The target is Protein MIX23 from Neoptera.

Target sequence: MIADMVKLKNNYENREAAIKRCITVSADRVRGLWEQREKNEDSNVLKALRKEQTKLRLLQAELNVEEVLRERTTKVYYERCRPFYKPPDLRV

Starting nanobody, numbered sequentially along its chain: QVQLVESGGGSVQAGGSLRLSCAASGSIRRIYAMGWFRQAPGKEREGVAALNLLLGEAYYADSVKGRFTVSLDNAKNTVYLQMNSLKPEDTALYYCAAIDSFANNYLLEENYNYWGQGTQVTVSA

Predicted structure:
């Protein structure tokens, strides 16, 4: 029971960290494209910037969804397991 | 290291306008978002407006929506807060802040790594 709550916490932290790593890579690309656009107004650079920003918006949305899922899953598990224990690592 | 310097604070009558500026310098490539926070005497500091610099998306507290606008001058690495239709309740010390990651809520001060010194805004009835 306690080990299951630790596994749930670790799974969410691993997925969130993976999303944030992808955000870091995409953000570096966006920053570089912004710098190129400021030096010259190449339409290919603008198109690449918009494409990378779209990817970055999806990653932001995925991060928001992950937080909601983590919050719901923790609440359900705590409520279903409450008669047996209170998880020591969960925060109210 | 990132440095943030606010300016543009002052005193105005209710219904007036002010524009705050926050100039960023140093390792500015690390900045993903910038936000404005305020603290009135005896109150908790609260998020007012924020801008995700990479996406160009702005976020506002309900109490300032429609009156305040956040914007970026990328060439000057400066974020502005245009404050219109000011009320006495807007009186506070206004802080600029910056964050070097994405967050789930850009109006929460605990997500911000870098802070300015603050600039006073006073709105007279």
């Amino acid at each position: 029971m306690i080990a299951d709550m630790v596994k749930l916490k670790n799974n969410y932290e691993n997925r969130e960290a993976a999303i944030k790593r992808c955000i870091t890579v995409s953000a570096d690309r966006v920053r570089g494209l912004w710098e190129q656009r400021e030096k010259n107004e190449d339409s290919n650079v603008l198109k690449a910037l918009r494409k990378e920003q779209t990817k970055l918006r999806l990653l932001q949305a995925e991060l928001n969804v992950e937080e909601v899922l983590r919050e719901r899953t923790t609440k359900v598990y705590y409520e279903r397991c409450r008669p047996f224990y209170k998880p020591p690592d969960l925060r109210v | 290291q990132v440095q943030l310097v606010e300016s543009g604070g002052g005193s105005v009558q209710a219904g007036g306008s002010l524009r705050l500026s926050c100039a960023a310098s140093g390792s500015i490539r690390r900045i993903y978002a910038m936000g404005w926070f305020r603290q009135a005497p005896g109150k908790e500091r609260e998020g007012v407006a924020a801008l995700n610099l990479l996406l160009g998306e702005a976020y506002y507290a309900d109490s300032v929506k429609g009156r305040f606008t956040v914007s970026l001058d990328n060439a000057k690495n400066t974020v502005y807060l245009q404050m219109n239709s000011l009320k006495p309740e807007d009186t506070a010390l206004y802080y600029c802040a910056a964050i070097d990651s994405f967050a789930n809520n850009y109006l929460l001060e605990e997500n911000y790594n870098y802070w300015g010194q603050g600039t006073q805004v006073t709105v007279s009835a």

All structures and binding outcomes here are computed predictions, with no measured affinities behind them.

## Candidate 1

Problem: What does R29D+L54V, in the binder's CDR1 and CDR2 loops, do to the starting design?

Solution: Predicted affinity decreases. Binder R29 forms a salt bridge with target E35, which the negatively charged D29 cannot keep. Binder L54 rests against target A27, V30, R31 and L56, and the shorter valine gives up the packing on R31, though it adds a backbone hydrogen bond to target W34. Either loss could matter, and the starting design stays.

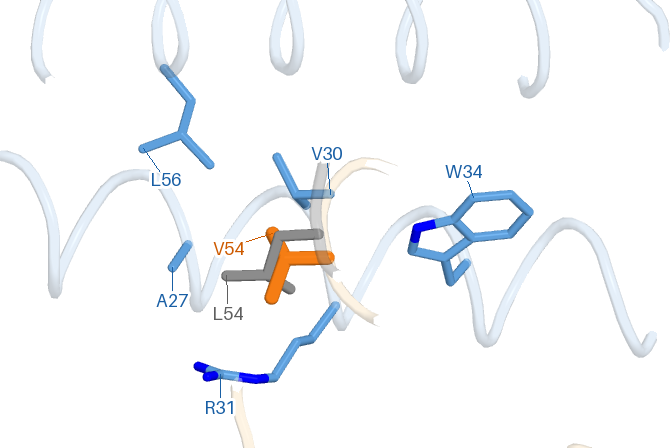
L54V beside target A27, V30, R31, W34 and L56, with the old side chain gray, the new one orange and target residues blue. Dashes in these pictures mark polar contacts in a single prediction; some don't hold up in repeat predictions, and the text doesn't count them.

## Candidate 2

Problem: How does the starting design fare with N52R in CDR2 and N104Y in CDR3?

Solution: The modelled interaction gets much weaker. Originally, binder N52 only grazes target Q60, while binder N104 hydrogen-bonds to target E67. Both replacements are bulkier and may be hard to accommodate, but the candidate has no reliable pose in which to check this. Neither swap is kept.

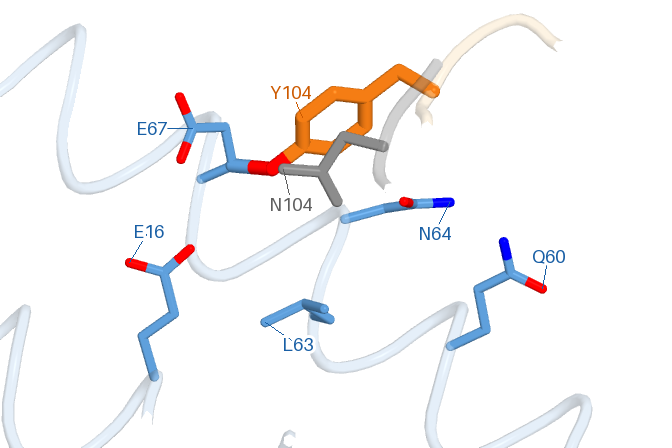
N104Y with target Q60, L63, N64 and E67.

## Candidate 3

Problem: What happens when both swaps fall in CDR2, as in N52Y+L54I?

Solution: Predicted affinity decreases, and the pair is dropped. Binder Y52 gains packing and a hydrogen bond with target Q60. However, I54 lacks the leucine's packing on target R31 and its backbone hydrogen bond to target Q53, and binder N74, in the framework, loses its hydrogen bond to target E38. Isoleucine, like valine, branches next to the backbone, which may suit this spot less well than leucine's shape.

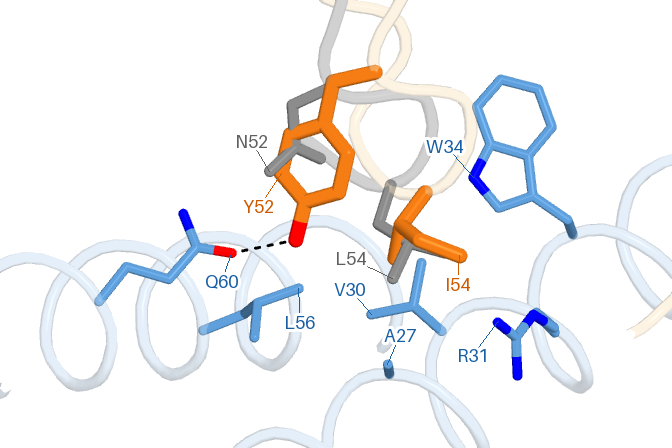
L54I and N52Y among target A27, V30, R31, W34, L56 and Q60.

## Candidate 4

Problem: Where does R29Y+E57H, placing ring side chains in CDR1 and CDR2, leave the binder?

Solution: There is a large decrease in predicted affinity. The starting design pairs binder R29 with target E35, and binder E57 with target R57. Tyrosine and histidine cannot reproduce those charge pairs, so removing both is a plausible cause, although no trustworthy pose emerges to confirm it. The original residues stay.

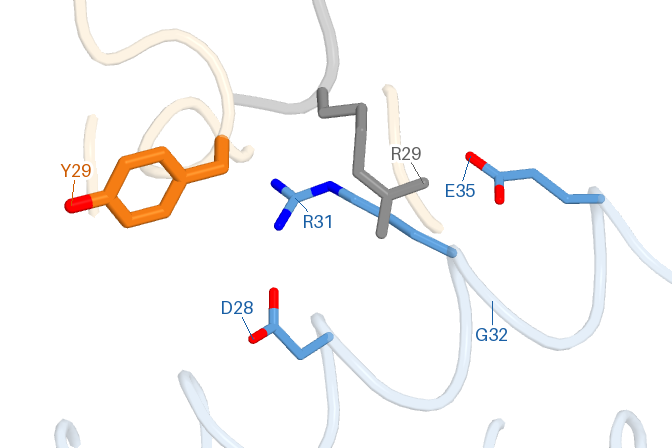
R29Y near target D28, R31, G32 and E35.

## Candidate 5

Problem: What follows from combining N52S in CDR2 with F102R in CDR3?

Solution: The modelled interaction becomes far weaker, and the candidate is set aside. Binder F102 lies against target I23 and Q60, so arginine puts a charge where a nonpolar ring was packed. Serine shortens a binder residue that only brushes Q60. The ring looks like the greater loss, but the new pose is too uncertain to tell.

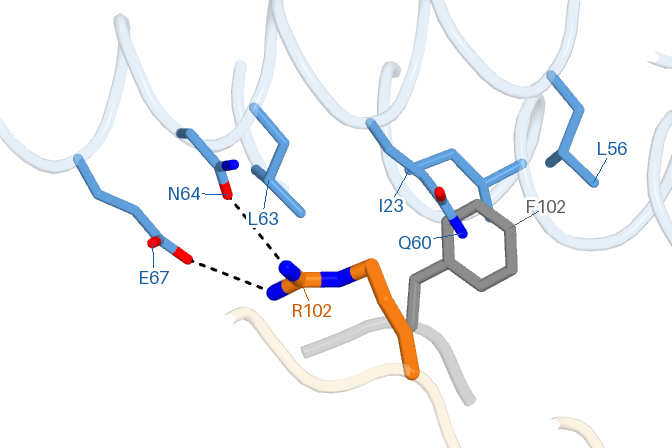
F102R with target I23, L56, Q60, L63, N64 and E67.

## Candidate 6

Problem: Does L53Y in CDR2, together with F102M in CDR3, shift the prediction?

Solution: Predicted affinity is essentially unchanged. Binder position 53 makes only glancing contact with target W34, whether leucine or tyrosine. M102 keeps the packing on target Q60 and trades target I23 for L56, suggesting that a flexible nonpolar chain can stand in for the ring. Binder N104 also loses its hydrogen bond to target E67, without an evident net cost. The starting design remains the best design so far.

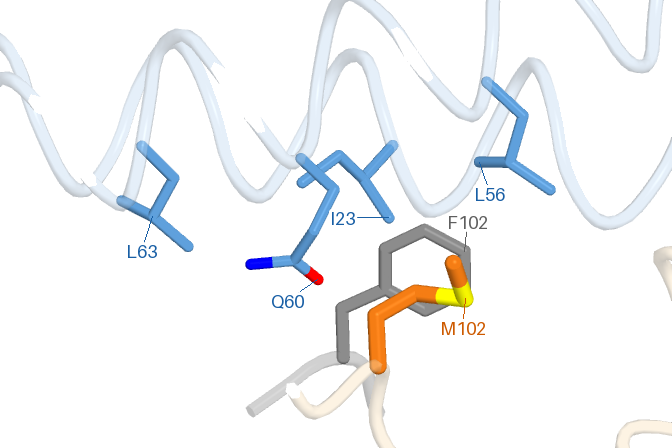
F102M beside target I23, L56, Q60 and L63.

## Candidate 7

Problem: What is the effect of N52D in CDR2 plus A103V in CDR3?

Solution: The modelled interaction holds about steady. Binder N52's light touch on target Q60 disappears, as does the backbone hydrogen bond from binder A103 to that same residue. Neither replacement makes a lasting target contact, which suggests that the old ones contribute little. With no gain, the swaps are not carried forward.

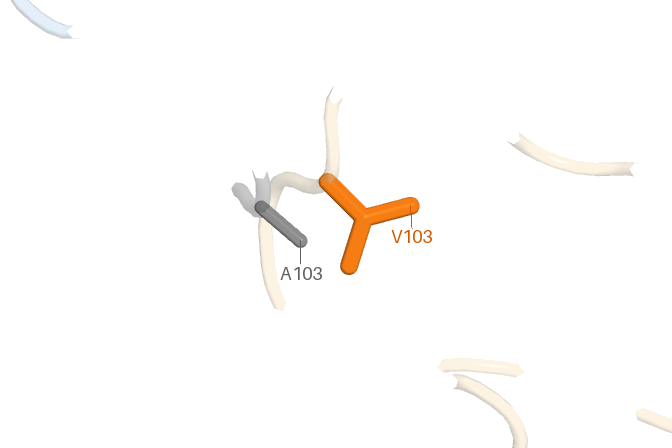
A103V, with no target residue near enough to be drawn.

## Candidate 8

Problem: How does the binder respond to N52S+N104F, shrinking a CDR2 residue and enlarging one in CDR3?

Solution: Predicted affinity decreases. Binder S52 has no stable contact, and F104 replaces the hydrogen bond to target E67 with packing on target N64. Binder L55 also stops packing against target R57. Since candidate 6 tolerates losing the E67 bond, the disturbance in CDR2 may be part of the cost. The starting design is retained.

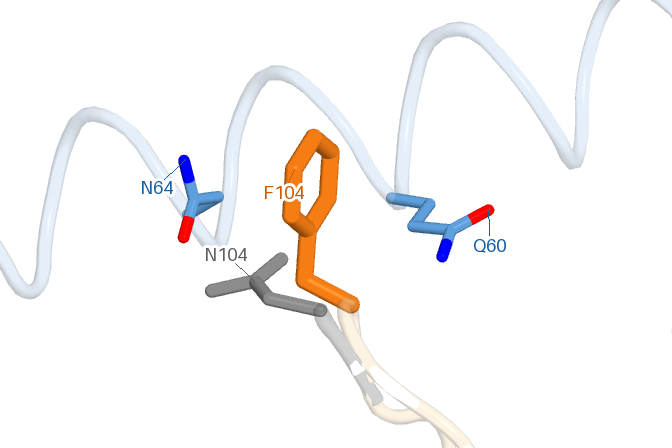
N104F near target Q60 and N64, with the old binder superimposed on the new pose.

## Candidate 9

Problem: What comes of L55R in CDR2 paired with N104L in CDR3?

Solution: A much weaker modelled interaction results, and both swaps are discarded. Binder L55 normally nestles against target Q53, L56 and R57, so an arginine here could bring two positive charges together. Leucine at binder position 104 cannot hydrogen-bond to target E67 through its side chain. These remain inferences, because the candidate cannot be placed with confidence.

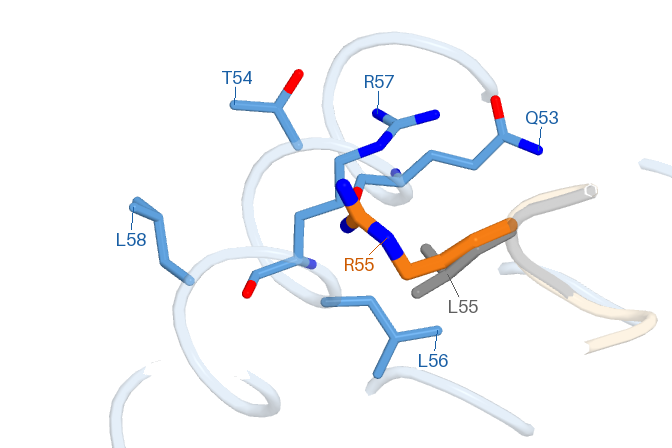
L55R among target Q53, T54, L56, R57 and L58, with the variant superimposed on the earlier design's pose.

## Candidate 10

Problem: What do two CDR3 swaps, D100K+F102Y, do to the starting design?

Solution: Predicted affinity increases, making this the best design so far. Binder Y102 still packs on target Q60, exchanges target I23 for L63, and hydrogen-bonds to target N64, something phenylalanine's side chain cannot do. Binder position 100 goes from no steady contact to grazing target R31. Elsewhere, binder R30 gains a salt bridge with target D28, while also approaching the like-charged target R31. The tyrosine's hydroxyl is an appealing explanation, but the two swaps are not tested separately.

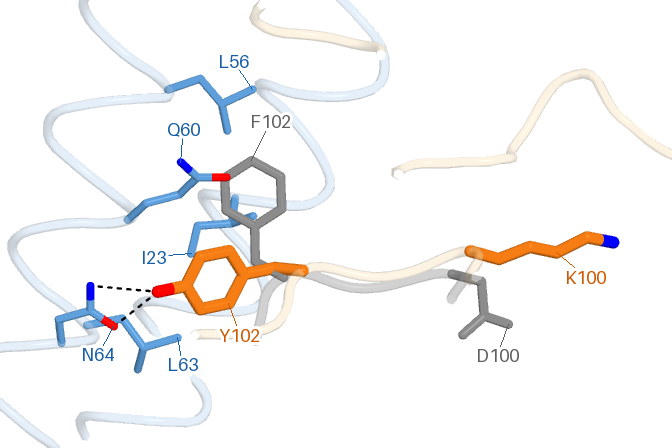
F102Y and D100K, with target I23, L56, Q60, L63 and N64.

## Candidate 11

Problem: Building on candidate 10, what happens with Y32R in CDR1 and Y102N in CDR3?

Solution: The modelled interaction gets weaker. Binder Y32 hydrogen-bonds to target Q60, whereas R32 merely brushes target I23. Binder N102 only skims target Q60 and L63, and the bond to target N64 is gone. Both replacements can form hydrogen bonds in principle, so the tyrosines' shape and reach probably matter. Both tyrosines stay.

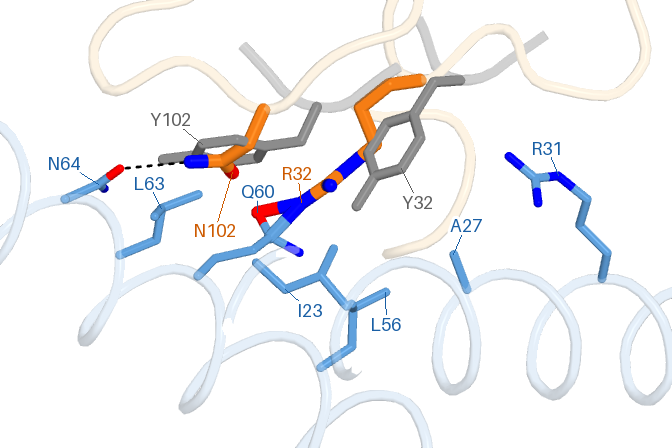
Y102N and Y32R with target I23, A27, R31, L56, Q60, L63 and N64.

## Candidate 12

Problem: How does the CDR2 pair N52R+L55I compare with the best design so far?

Solution: Predicted affinity decreases sharply, with no dependable pose, and the pair is rejected. Isoleucine keeps binder position 55 nonpolar but alters the shape that fits against target Q53, L56 and R57. Arginine adds bulk and charge where binder N52 just reaches target Q60. N52R also appears in candidate 2, which makes it a suspect, though it never appears alone.

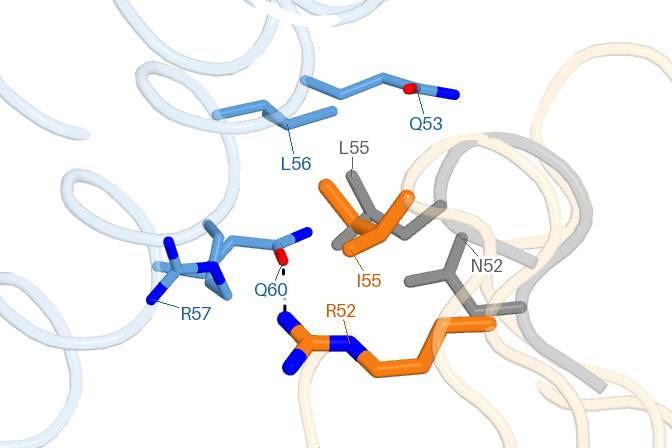
L55I and N52R near target Q53, L56, R57 and Q60.

## Candidate 13

Problem: What if the binder's positions 32 and 102 instead receive Y32N+Y102L?

Solution: Again compared with candidate 10, the modelled interaction gets weaker. Binder N32 hydrogen-bonds to target R31 in place of Q60. Binder L102 packs on target I23 and Q60, much as the original phenylalanine does, but loses target L63 and the bond to N64. Nonpolar packing and a relocated hydrogen bond apparently do not make up for two tyrosines, so neither swap is kept.

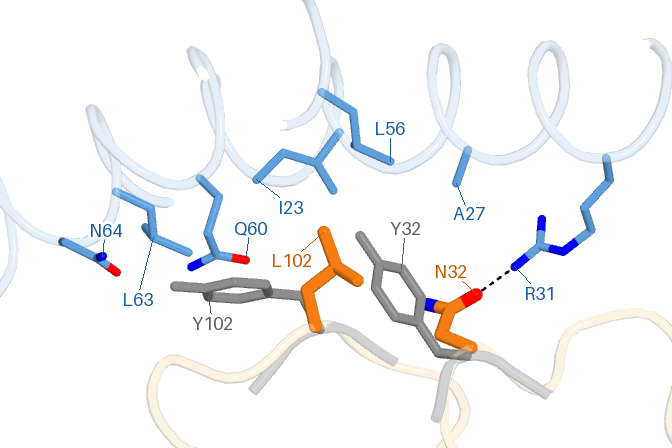
Y102L and Y32N beside target I23, A27, R31, L56, Q60, L63 and N64.

## Candidate 14

Problem: What does L55R in CDR2 do alongside Y102W in CDR3?

Solution: The decrease in predicted affinity is large, and no convincing pose is found. As in candidate 9, arginine replaces a binder leucine that lies against the positively charged target R57. Tryptophan keeps binder position 102 aromatic, but it is bulkier and lacks the hydroxyl suited to target N64. Either swap could be responsible, and candidate 10 stands.

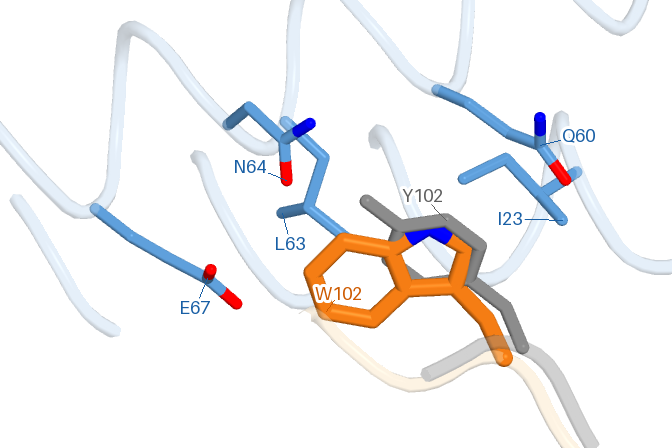
Y102W with target I23, Q60, L63, N64 and E67, the variant overlaid on the earlier design's pose.

## Candidate 15

Problem: How do two chemically modest swaps, R29K in CDR1 and N104D in CDR3, play out?

Solution: Predicted affinity decreases. Binder K29 stays positive, yet loses the salt bridge to target E35 and the packing on target R31, showing only a backbone hydrogen bond to R31. Arginine's longer reach and broad charged tip may be needed here. Binder D104 makes no steady contact, plausibly because the acidic target E67 repels it. Both swaps are dropped.

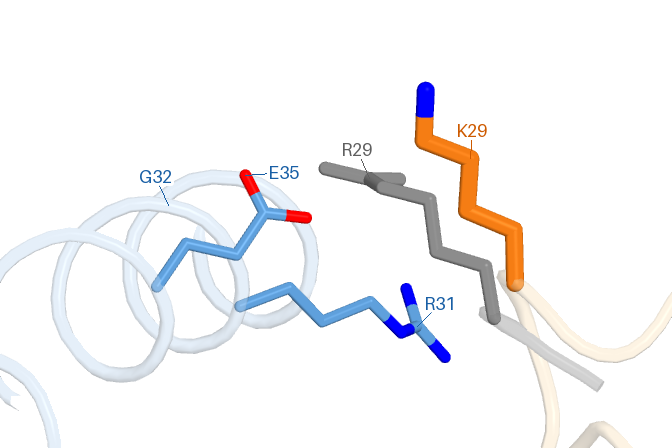
R29K near target R31, G32 and E35.

## Candidate 16

Problem: What is the result of R30G in CDR1 combined with L55Y in CDR2?

Solution: The modelled interaction gets weaker, so candidate 10 remains the best design so far. Glycine loses binder R30's salt bridge to target D28 and its backbone hydrogen bond to target R31, though it also removes a like-charge encounter. Binder Y55 preserves the leucine's packing and adds a hydrogen bond to target Q60.

Meanwhile, binder Y32 loses its own bond to Q60, and binder Y102 leaves target L63. New contacts, from binder R29 to target D28 and from Y32 to target I23 and A27, apparently do not compensate.

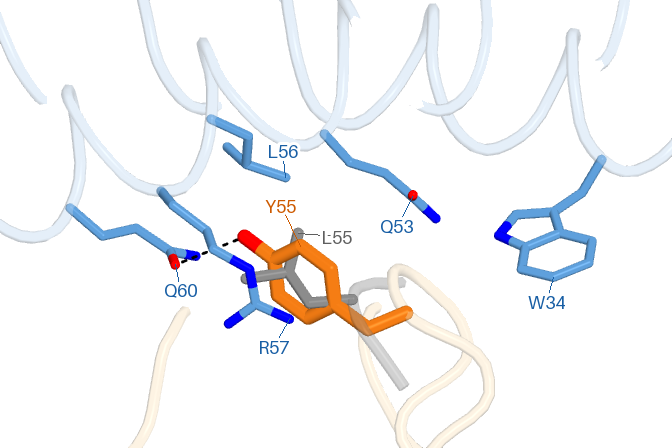
L55Y among target W34, Q53, L56, R57 and Q60.

## Candidate 17

Problem: What happens with I31F in CDR1 and L53V in CDR2?

Solution: The modelled interaction gets stronger, and both swaps are kept. Binder F31 grazes target R31, where isoleucine has no steady contact, and binder V53 touches target W34 as lightly as leucine does. These contacts hardly explain the gain, which may come from neighbours shifting.

Binder R29 leaves target E35 and its packing on R31, instead resting on target W34 and forming a salt bridge with target E38. Binder Y32 gains packing on target I23, while binder R30 loses its salt bridge to target D28.

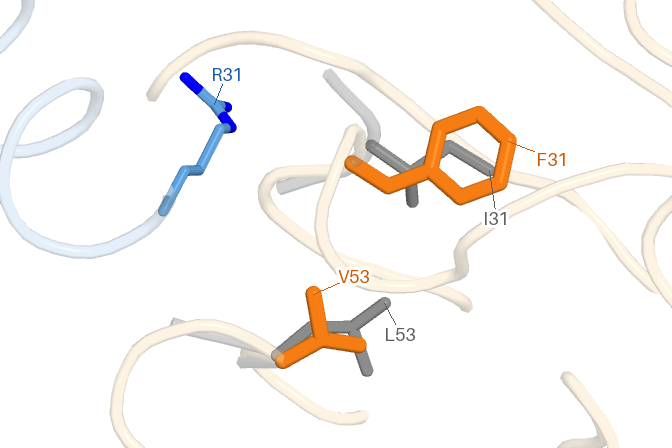
L53V and I31F, with target R31.

## What the target wants

Candidate 17 is the best design overall, carrying I31F+L53V+D100K+F102Y. Its predicted affinity is far higher than the starting design's, and its modelled interface is moderately confident.

Final sequence: QVQLVESGGGSVQAGGSLRLSCAASGSIRRFYAMGWFRQAPGKEREGVAALNVLLGEAYYADSVKGRFTVSLDNAKNTVYLQMNSLKPEDTALYYCAAIKSYANNYLLEENYNYWGQGTQVTVSA

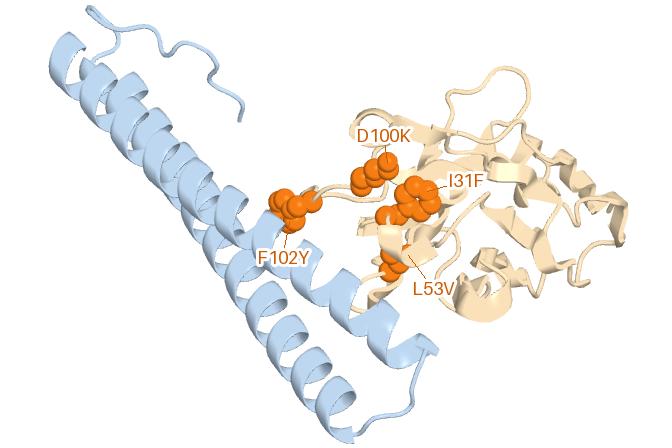
The final complex, with the target pale blue, the binder pale orange and side chains that differ from the start as orange spheres.

On this helical site, the predictions favor leucines at binder positions 54 and 55, covering target A27, V30, R31, Q53, L56 and R57. They favor tyrosines that both pack and hydrogen-bond: binder Y32 lies on target I23 and A27 and bonds to Q60, while binder Y102 lies on target Q60 and L63 and bonds to N64.

The favored design also pairs binder R29 with target E38 and binder E57 with target R57. Binder N74 hydrogen-bonds to E38, and binder residues 29, 30 and 100 make backbone hydrogen bonds with target R31.

The predictions argue against arginine at binder positions 52, 55 and 102, valine or isoleucine at 54, and replacing R29, either tyrosine or N104, although N104 has no notable contact in the final model. Because every swap comes with a partner, these preferences are inferred from combinations.